# Mutations in a 94-residue minibinder against Protein TonB

The target was Protein TonB from an unclassified Arsenophonus, possibly a single domain of it.

Target sequence: MSKLASDDHVGVNNNQQTNQIASSSIAIDGPRALRIQHPDYPDRARKLGKEGYVNVLYDIDENGRVVNLEVVDSSPRGLFEREVKRAMNRWYYEKIPAKGLKKTFLFKIDGSINLS

Starting design, the first best design so far: SLSYLKGFIEQHGEVVELIRSQPGRLPIPIEAMLELLDDMEEDADKLIAEGAHVGELREMKGLVNQARTAARNKDIDRLQELHDQMVEVFERMQ

Predicted complex (target, then binder):
């Protein structure tokens, strides 16, 4: 039996947006995501050429909102977390409370920029 | 945990390096530096509230304030000097 509810990897590129609500979760048990915004790529990270990740733990309250959002791991530290938190604070789920949901955000620079 | 502060200090050095690599006619990423300095101050305040390294963290906040002034004045040499001092203060906390 699979217990993978709402665990998704979210890819974030400099100039690309993916506004797909249904692509963020296939919940067998627990609330479905109804509105997902992806984080923006931080300007400081773009200028420094940095890629990385943020792993979060969060709950959904009775109103379908993300609560108890905690960054449990990230690299580089302090570079991507603000944008992840800004995005997740605007997420909306079915009004079915849930605890211990996980999400991984991958920040990758799309491009084959040749250095000269 | 000092891991965030360490990351911010490393980013400070990288932003200074980016600024130095651009000729003086390009806009300096002052907004990025100021945002970074705000993040450093916020993290220092959280750590002070936890009660560890309070003296060093207050010294760090003083350096952050001086770095804001240097960034607004586009004083790159001062930003580098302040970065070196931030590294020294951080090493005393480890």
């Amino acid at each position: 039996m699979s217990k993978l509810a709402s665990d998704d990897h979210v890819g974030v590129n400099n100039n690309q947006q993916t506004n797909q609500i249904a692509s963020s979760s296939i919940a067998i048990d627990g609330p479905r995501a109804l509105r997902i915004q992806h984080p923006d790529y931080p300007d400081r990270a773009r200028k420094l050429g940095k890629e990385g990740y943020v792993n979060v733990l969060y709950d959904i309250d009775e109103n379908g909102r993300v609560v108890n959002l905690e960054v449990v791991d990230s690299s580089p530290r302090g570079l991507f977390e603000r944008e992840v938190k800004r995005a997740m604070n605007r997420w909306y789920y079915e009004k079915i409370p849930a605890k211990g949901l996980k999400k991984t955000f991958l920040f990758k620079i799309d491009g084959s920029i040749n250095l000269s | 945990s000092l891991s965030y502060l360490k990351g911010f200090i490393e980013q400070h050095g990288e932003v200074v390096e980016l600024i130095r690599s651009q000729p003086g006619r390009l806009p300096i990423p002052i907004e990025a530096m100021l945002e970074l300095l705000d993040d450093m101050e916020e993290d220092a305040d959280k750590l002070i509230a936890e009660g560890a390294h309070v003296g060093e963290l207050r010294e760090m906040k003083g350096l952050v304030n001086q770095a804001r002034t240097a960034a607004r004045n586009k004083d790159i040499d001062r930003l580098q000097e302040l970065h070196d001092q931030m590294v020294e203060v951080f090493e005393r906390m480890q």

Nothing here was measured in the laboratory; the structures and the binding effects alike are computational predictions.

## P29L

P29L is worth a look, because it was predicted to improve binding to the target, and it was carried forward. Residue 29 lies in helix 2 of the binder. The proline had no steady target contact, and the leucine only grazed the target's K47 and L48. Larger changes came elsewhere: the binder's R25 gained a hydrogen bond to the backbone of K47, and E31 and E35 gained salt bridges with K47. In exchange, E14 lost its packing on L48, L18 its packing on K47, and E35 its salt bridge with R82. The gain may therefore have come from a resettled interface more than from leucine's own contacts.

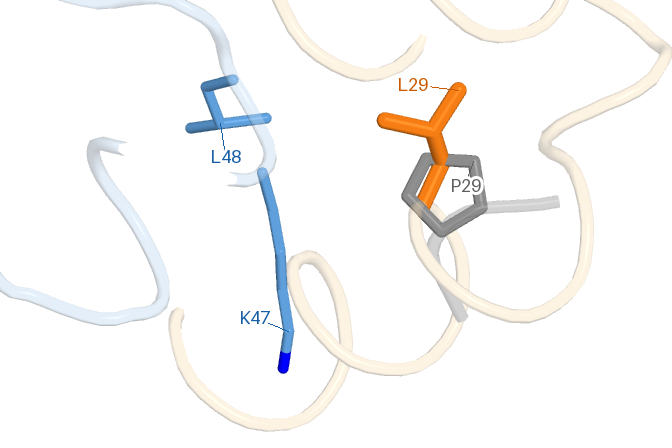
P29L beside the target's K47 and L48, with the old side chain in gray, the new one in orange and the target residues in blue. Dashes in these pictures mark polar contacts in a single prediction; only those that persist from model to model count as bonds in the text.

## R25Y

From what the model says, R25Y likely diminished binding by a wide margin, so the best design so far was unchanged. R25 sits in the loop between the binder's first two helices, where its side chain made a hydrogen bond to the backbone of the target's K47. The tyrosine variant gave no reliable placement, so its new contacts cannot be read. One possible reason is that tyrosine's bulky ring could not stand in for arginine's long, charged chain.

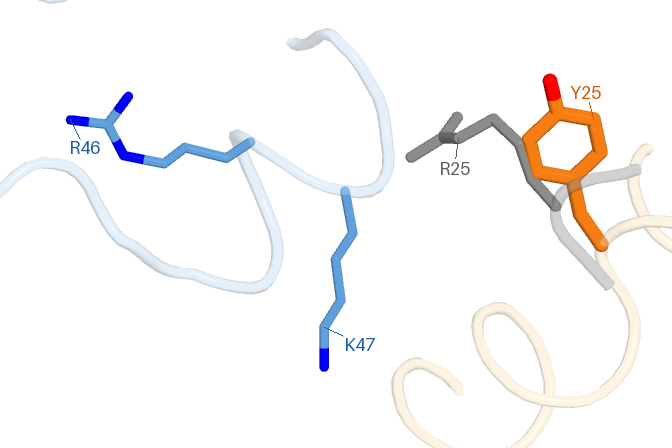
R25Y in the binder loop, shown with the target's R46 and K47.

## A32Y

A32Y was likely, relative to the best design so far, strongly detrimental to binding the target, and it was dropped. In helix 2, the small A32 packed against the target's K47 and L48. With tyrosine there, the model did not settle on a trustworthy arrangement. Size is the likeliest explanation: a side chain that fits closely as alanine may leave no room for an aromatic ring.

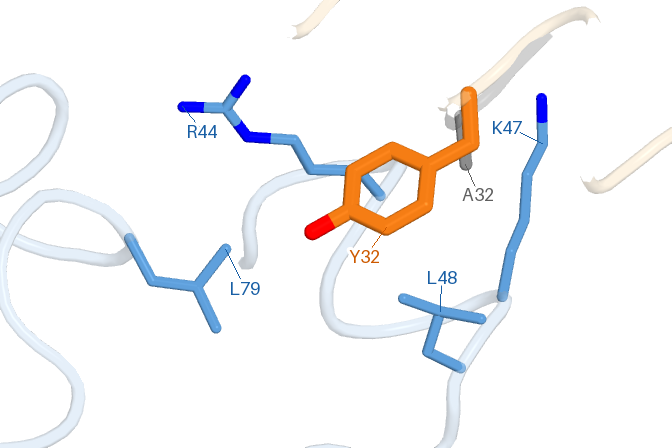
A32Y in helix 2, shown with the target's R44, K47, L48 and L79.

## E35Y

With E35Y, predicted binding weakened greatly, and the mutation was not kept. E35, also in helix 2, held a salt bridge with the target's K47. Tyrosine carries no negative charge to replace it, which probably contributed to the loss. The predicted pose was too uncertain to show what the new side chain touched.

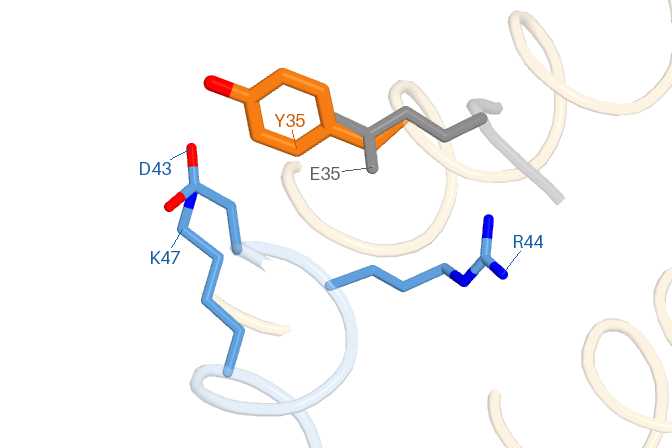
E35Y in helix 2, shown with the target's D43, R44 and K47.

## E31D

Predicted affinity for the E31D variant stayed about the same, so the best design so far stood. E31 in helix 2 formed a salt bridge with the target's K47. Aspartate kept the negative charge on a shorter side chain, and only a marginal contact with K47 remained. The prediction suggests that this salt bridge added little by itself, or that keeping an acidic group nearby was enough.

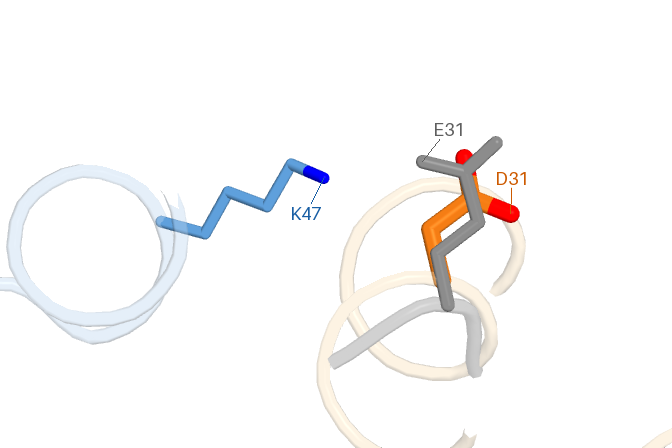
E31D in helix 2, shown with the target's K47.

## R25Q

R25Q is worth a look, because it was predicted to impair binding to the target, though less severely than tyrosine at the same position. It was not carried forward. The loop arginine's hydrogen bond to the backbone of K47 disappeared, and glutamine made no steady contact with the target. Glutamine is polar but shorter and uncharged, so it may not have reached the same partner.

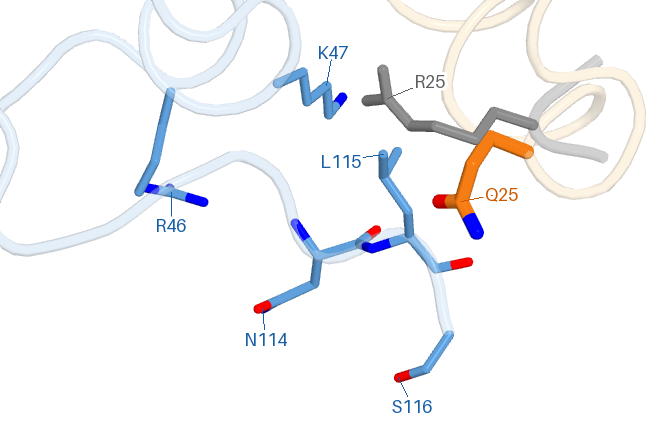
R25Q in the binder loop, shown with the target's R46, K47, N114, L115 and S116.

## Q11E

From what the model says, Q11E likely enhanced binding, and it became part of the best design so far. Q11, in helix 1, had hydrogen bonds to the target's R44 and to the backbone of R77. Glutamate gave those up for a salt bridge with R44 and packing against R44 and L48. Around it, the binder's A32 and E35 gained packing on R44, and E35 also gained a hydrogen bond to that residue's backbone, while L18 lost its packing on L48. The added negative charge beside a basic residue is a plausible source of the gain.

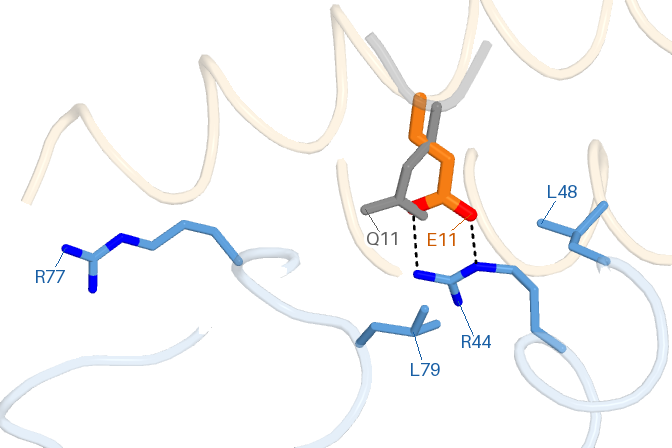
Q11E in helix 1, shown with the target's R44, L48, R77 and L79.

## E11I

E11I was likely, relative to the best design so far, highly detrimental to binding the target, and E11 was retained. Isoleucine lost the salt bridge with R44 and the packing on R44 and L48, turning instead to the target's G78 and L79. Elsewhere, the binder's Y4 gained a hydrogen bond to K85 but lost its packing on R77, and A32 and E35 lost contacts with R44. The greasy side chain found neighbors, but it probably could not make up for the missing charge.

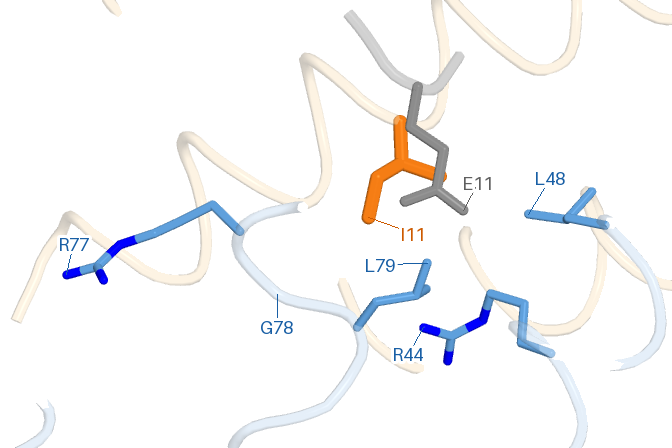
E11I in helix 1, shown with the target's R44, L48, R77, G78 and L79.

## E42D

With E42D, predicted binding held roughly steady, and the mutation was not adopted. E42, in helix 2, made a salt bridge with the target's R82. The shorter aspartate made no steady contact, yet the prediction hardly moved, which suggests that this salt bridge contributed little.

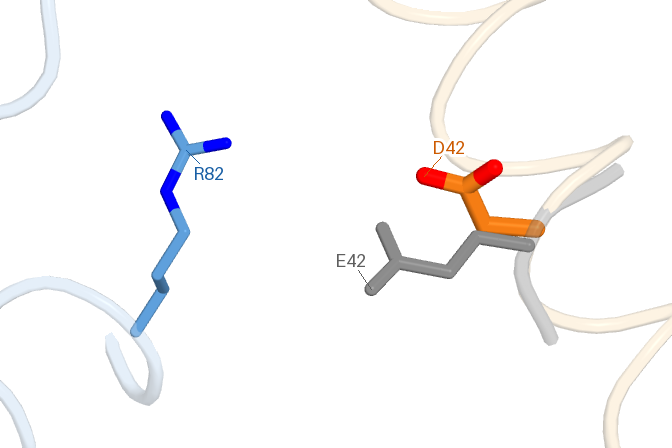
E42D in helix 2, shown with the target's R82.

## E35D

Predicted affinity for the E35D variant went up, and the mutation was carried forward. By this stage E35 packed on the target's R44, had a hydrogen bond to its backbone, and held a salt bridge with K47. Aspartate kept the packing on R44 and formed a salt bridge with R44 itself, giving up the other two interactions. Both residues are acidic, so charge alone does not explain the gain, and the contacts do not show why the new arrangement scored higher.

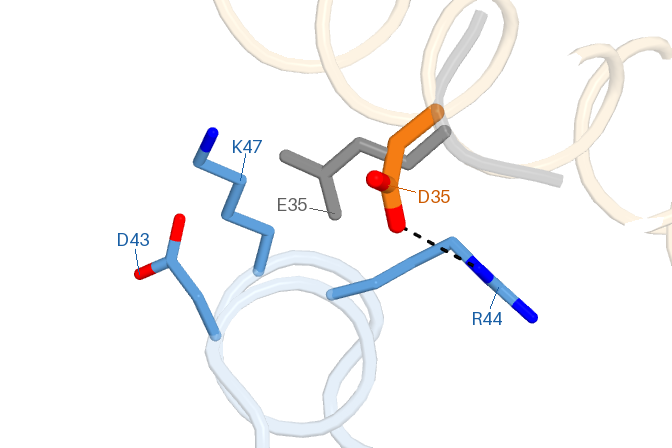
E35D in helix 2, shown with the target's D43, R44 and K47.

## R25E

R25E is worth a look, because it was predicted to impair binding to the target; the best design so far kept its arginine. The hydrogen bond to the backbone of K47 was lost, glutamate made no steady contact, and the binder's A32 no longer packed on K47. Like glutamine before it, glutamate is shorter than arginine, which may be why it found no replacement contact.

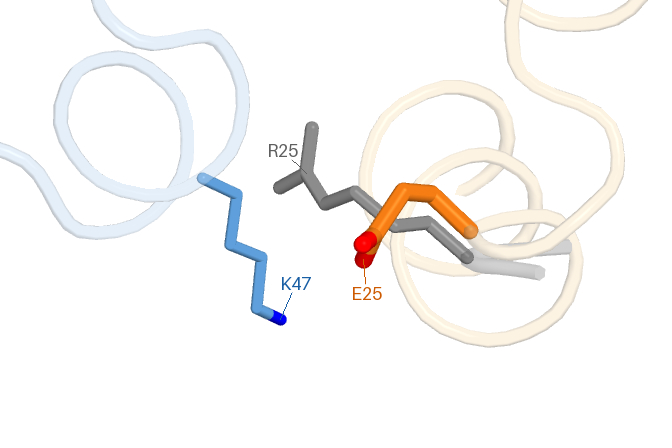
R25E in the binder loop, shown with the target's K47.

## E11R

From what the model says, E11R likely diminished binding drastically, and it was rejected. E11 had a salt bridge with the target's R44 and packed on L48. Arginine reversed the charge at a site facing a basic residue, so repulsion is a reasonable inference. The predicted pose was not dependable enough to confirm it.

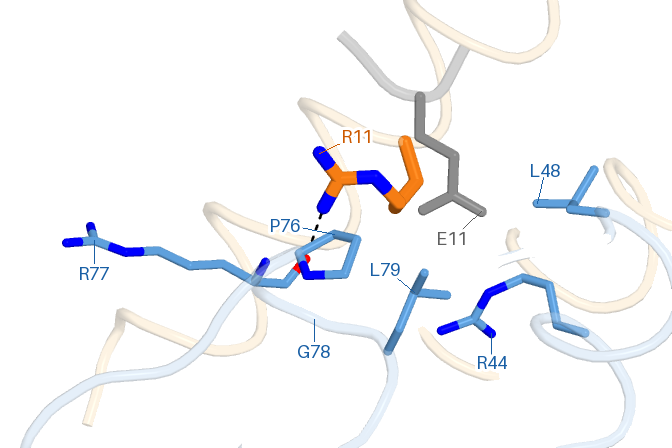
E11R in helix 1, shown with the target's R44, L48, P76, R77, G78 and L79.

## R25K

R25K was likely, relative to the best design so far, detrimental to binding the target, and it was not kept. Although lysine is also positively charged, it made no steady contact here. The hydrogen bond to the backbone of K47 vanished, as did A32's packing on K47. Positive charge was evidently not sufficient in the model; arginine's larger hydrogen-bonding group may be what the position needs.

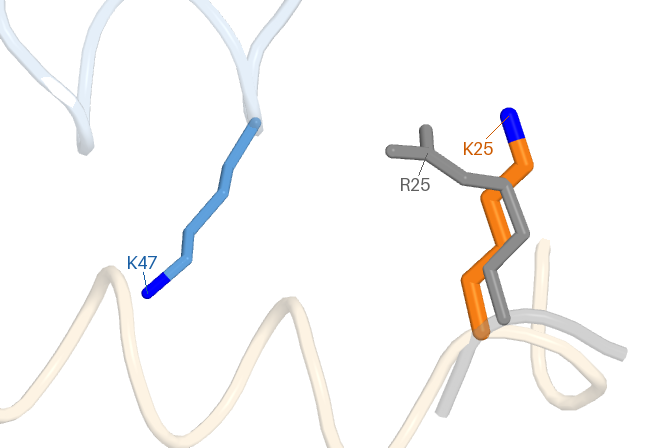
R25K in the binder loop, shown with the target's K47.

## Y4F

With Y4F, predicted binding weakened, and tyrosine stayed in place. Y4, near the start of helix 1, packed on the target's R77 and G78 and had a hydrogen bond to E81. Phenylalanine still packed on all three residues but lacks the hydroxyl group, so the hydrogen bond was gone. That missing polar interaction is the simplest explanation for the decline.

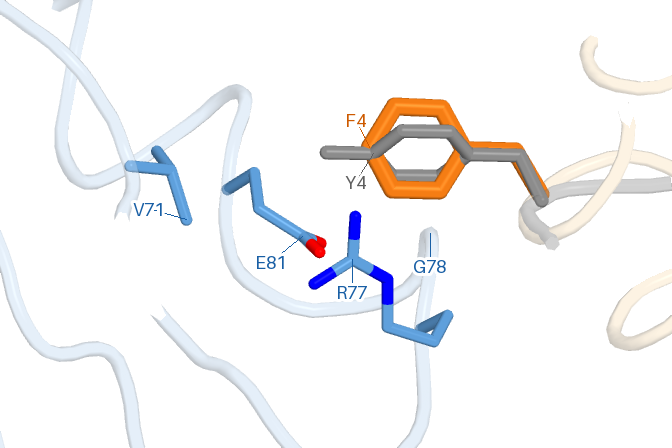
Y4F in helix 1, shown with the target's V71, R77, G78 and E81.

## G7A

Predicted affinity for the G7A variant went up, and the mutation joined the best design so far. G7, in helix 1, had no steady contact with the target. Alanine packed on the target's R77, so the small methyl group may have helped by adding a contact that glycine could not make.

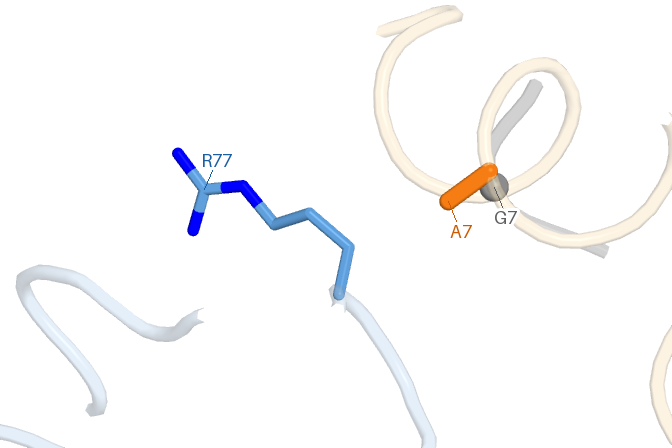
G7A in helix 1, shown with the target's R77.

## F8E

F8E is worth a look, because it was predicted to impair binding to the target severely, and it was discarded. F8, in helix 1, packed on the target's G78. Glutamate lost that packing and gained a salt bridge with R82. The new charge pairing evidently did not compensate in the model, perhaps because the position depends on a large nonpolar surface.

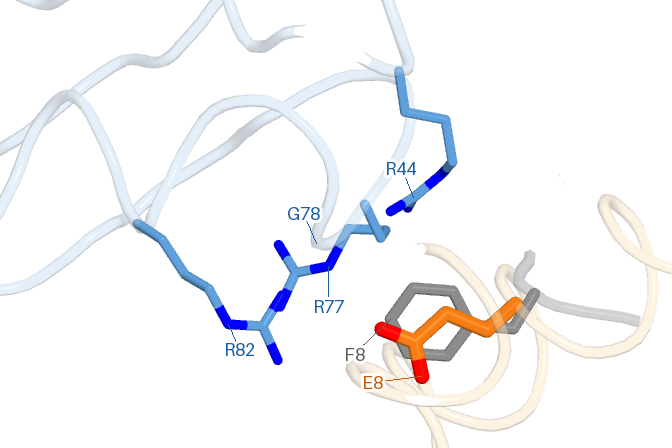
F8E in helix 1, shown with the target's R44, R77, G78 and R82.

## E11K

From what the model says, E11K likely diminished binding by a large amount, and glutamate remained. The salt bridge with the target's R44 and the packing on R44 and L48 were at stake. Lysine put a positive charge near R44, which probably disfavored the interface, but the model offered no firm pose from which to read the replacement contacts.

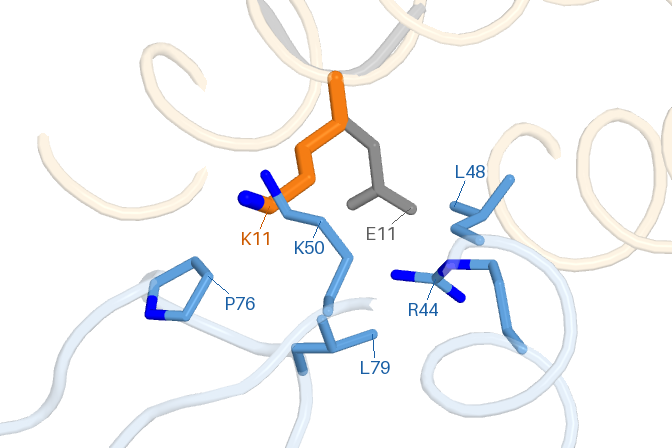
E11K, with the variant laid onto the earlier design's pose, shown with the target's R44, L48, K50, P76 and L79.

## E42K

E42K was likely, relative to the best design so far, close to neutral for binding the target, and it was not adopted. Its salt bridge with R82 was replaced by a lysine close to that same arginine. Like charges would be expected to repel, yet the prediction barely changed, so this position appears to have little influence.

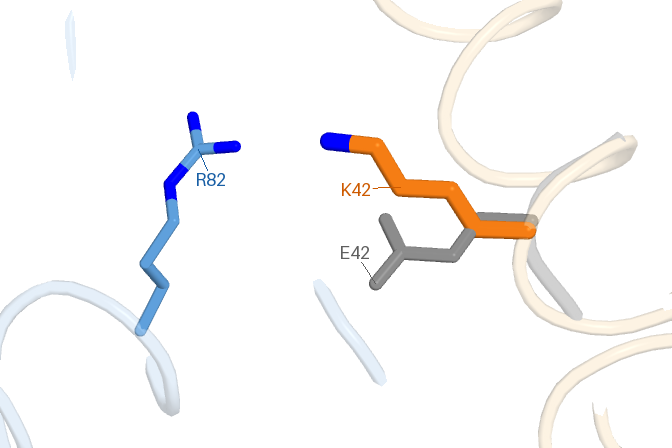
E42K in helix 2, shown with the target's R82.

## The best design overall

The overall best was the design carrying P29L, Q11E, E35D and G7A. It was predicted to bind far better than the starting design, with a confidently modelled interface.

Final design: SLSYLKAFIEEHGEVVELIRSQPGRLPILIEAMLDLLDDMEEDADKLIAEGAHVGELREMKGLVNQARTAARNKDIDRLQELHDQMVEVFERMQ

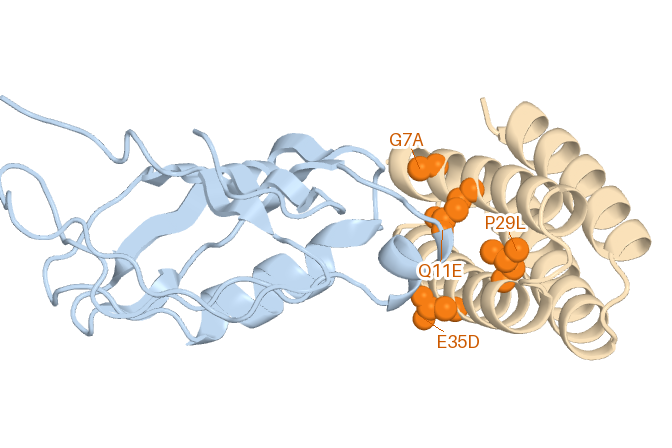
The whole final complex, with the target in pale blue, the binder in pale orange and the side chains that differ from the start as orange spheres.

## What this target wants from a binder

The predictions favor acidic side chains facing the target's basic patch. Position 11 is the clearest case: glutamate was preferred over glutamine, isoleucine, arginine and lysine beside R44. Position 35 also favored an acid, with aspartate ahead of glutamate and tyrosine strongly disfavored. Not every salt bridge mattered equally, since changes at E31 and E42 had little predicted effect.

In the loop, position 25 favored arginine. Tyrosine, glutamine, glutamate and lysine all fared worse, so neither polarity nor positive charge alone seems to suffice. Along helix 1, the predictions favor tyrosine at position 4, for both packing and its hydrogen bond to E81, and phenylalanine at position 8 rather than glutamate. Small side chains suited two places: alanine over glycine at position 7, and alanine over tyrosine at position 32. Leucine was preferred to proline at position 29, though its own contacts do not fully explain why.

The main things to avoid are positive or greasy replacements at position 11, a bulky ring at position 32, loss of the acid at position 35, and a charge in place of the aromatic ring at position 8. Positions tested with only one replacement support narrower conclusions than positions 11 and 25, and all of these preferences remain predictions.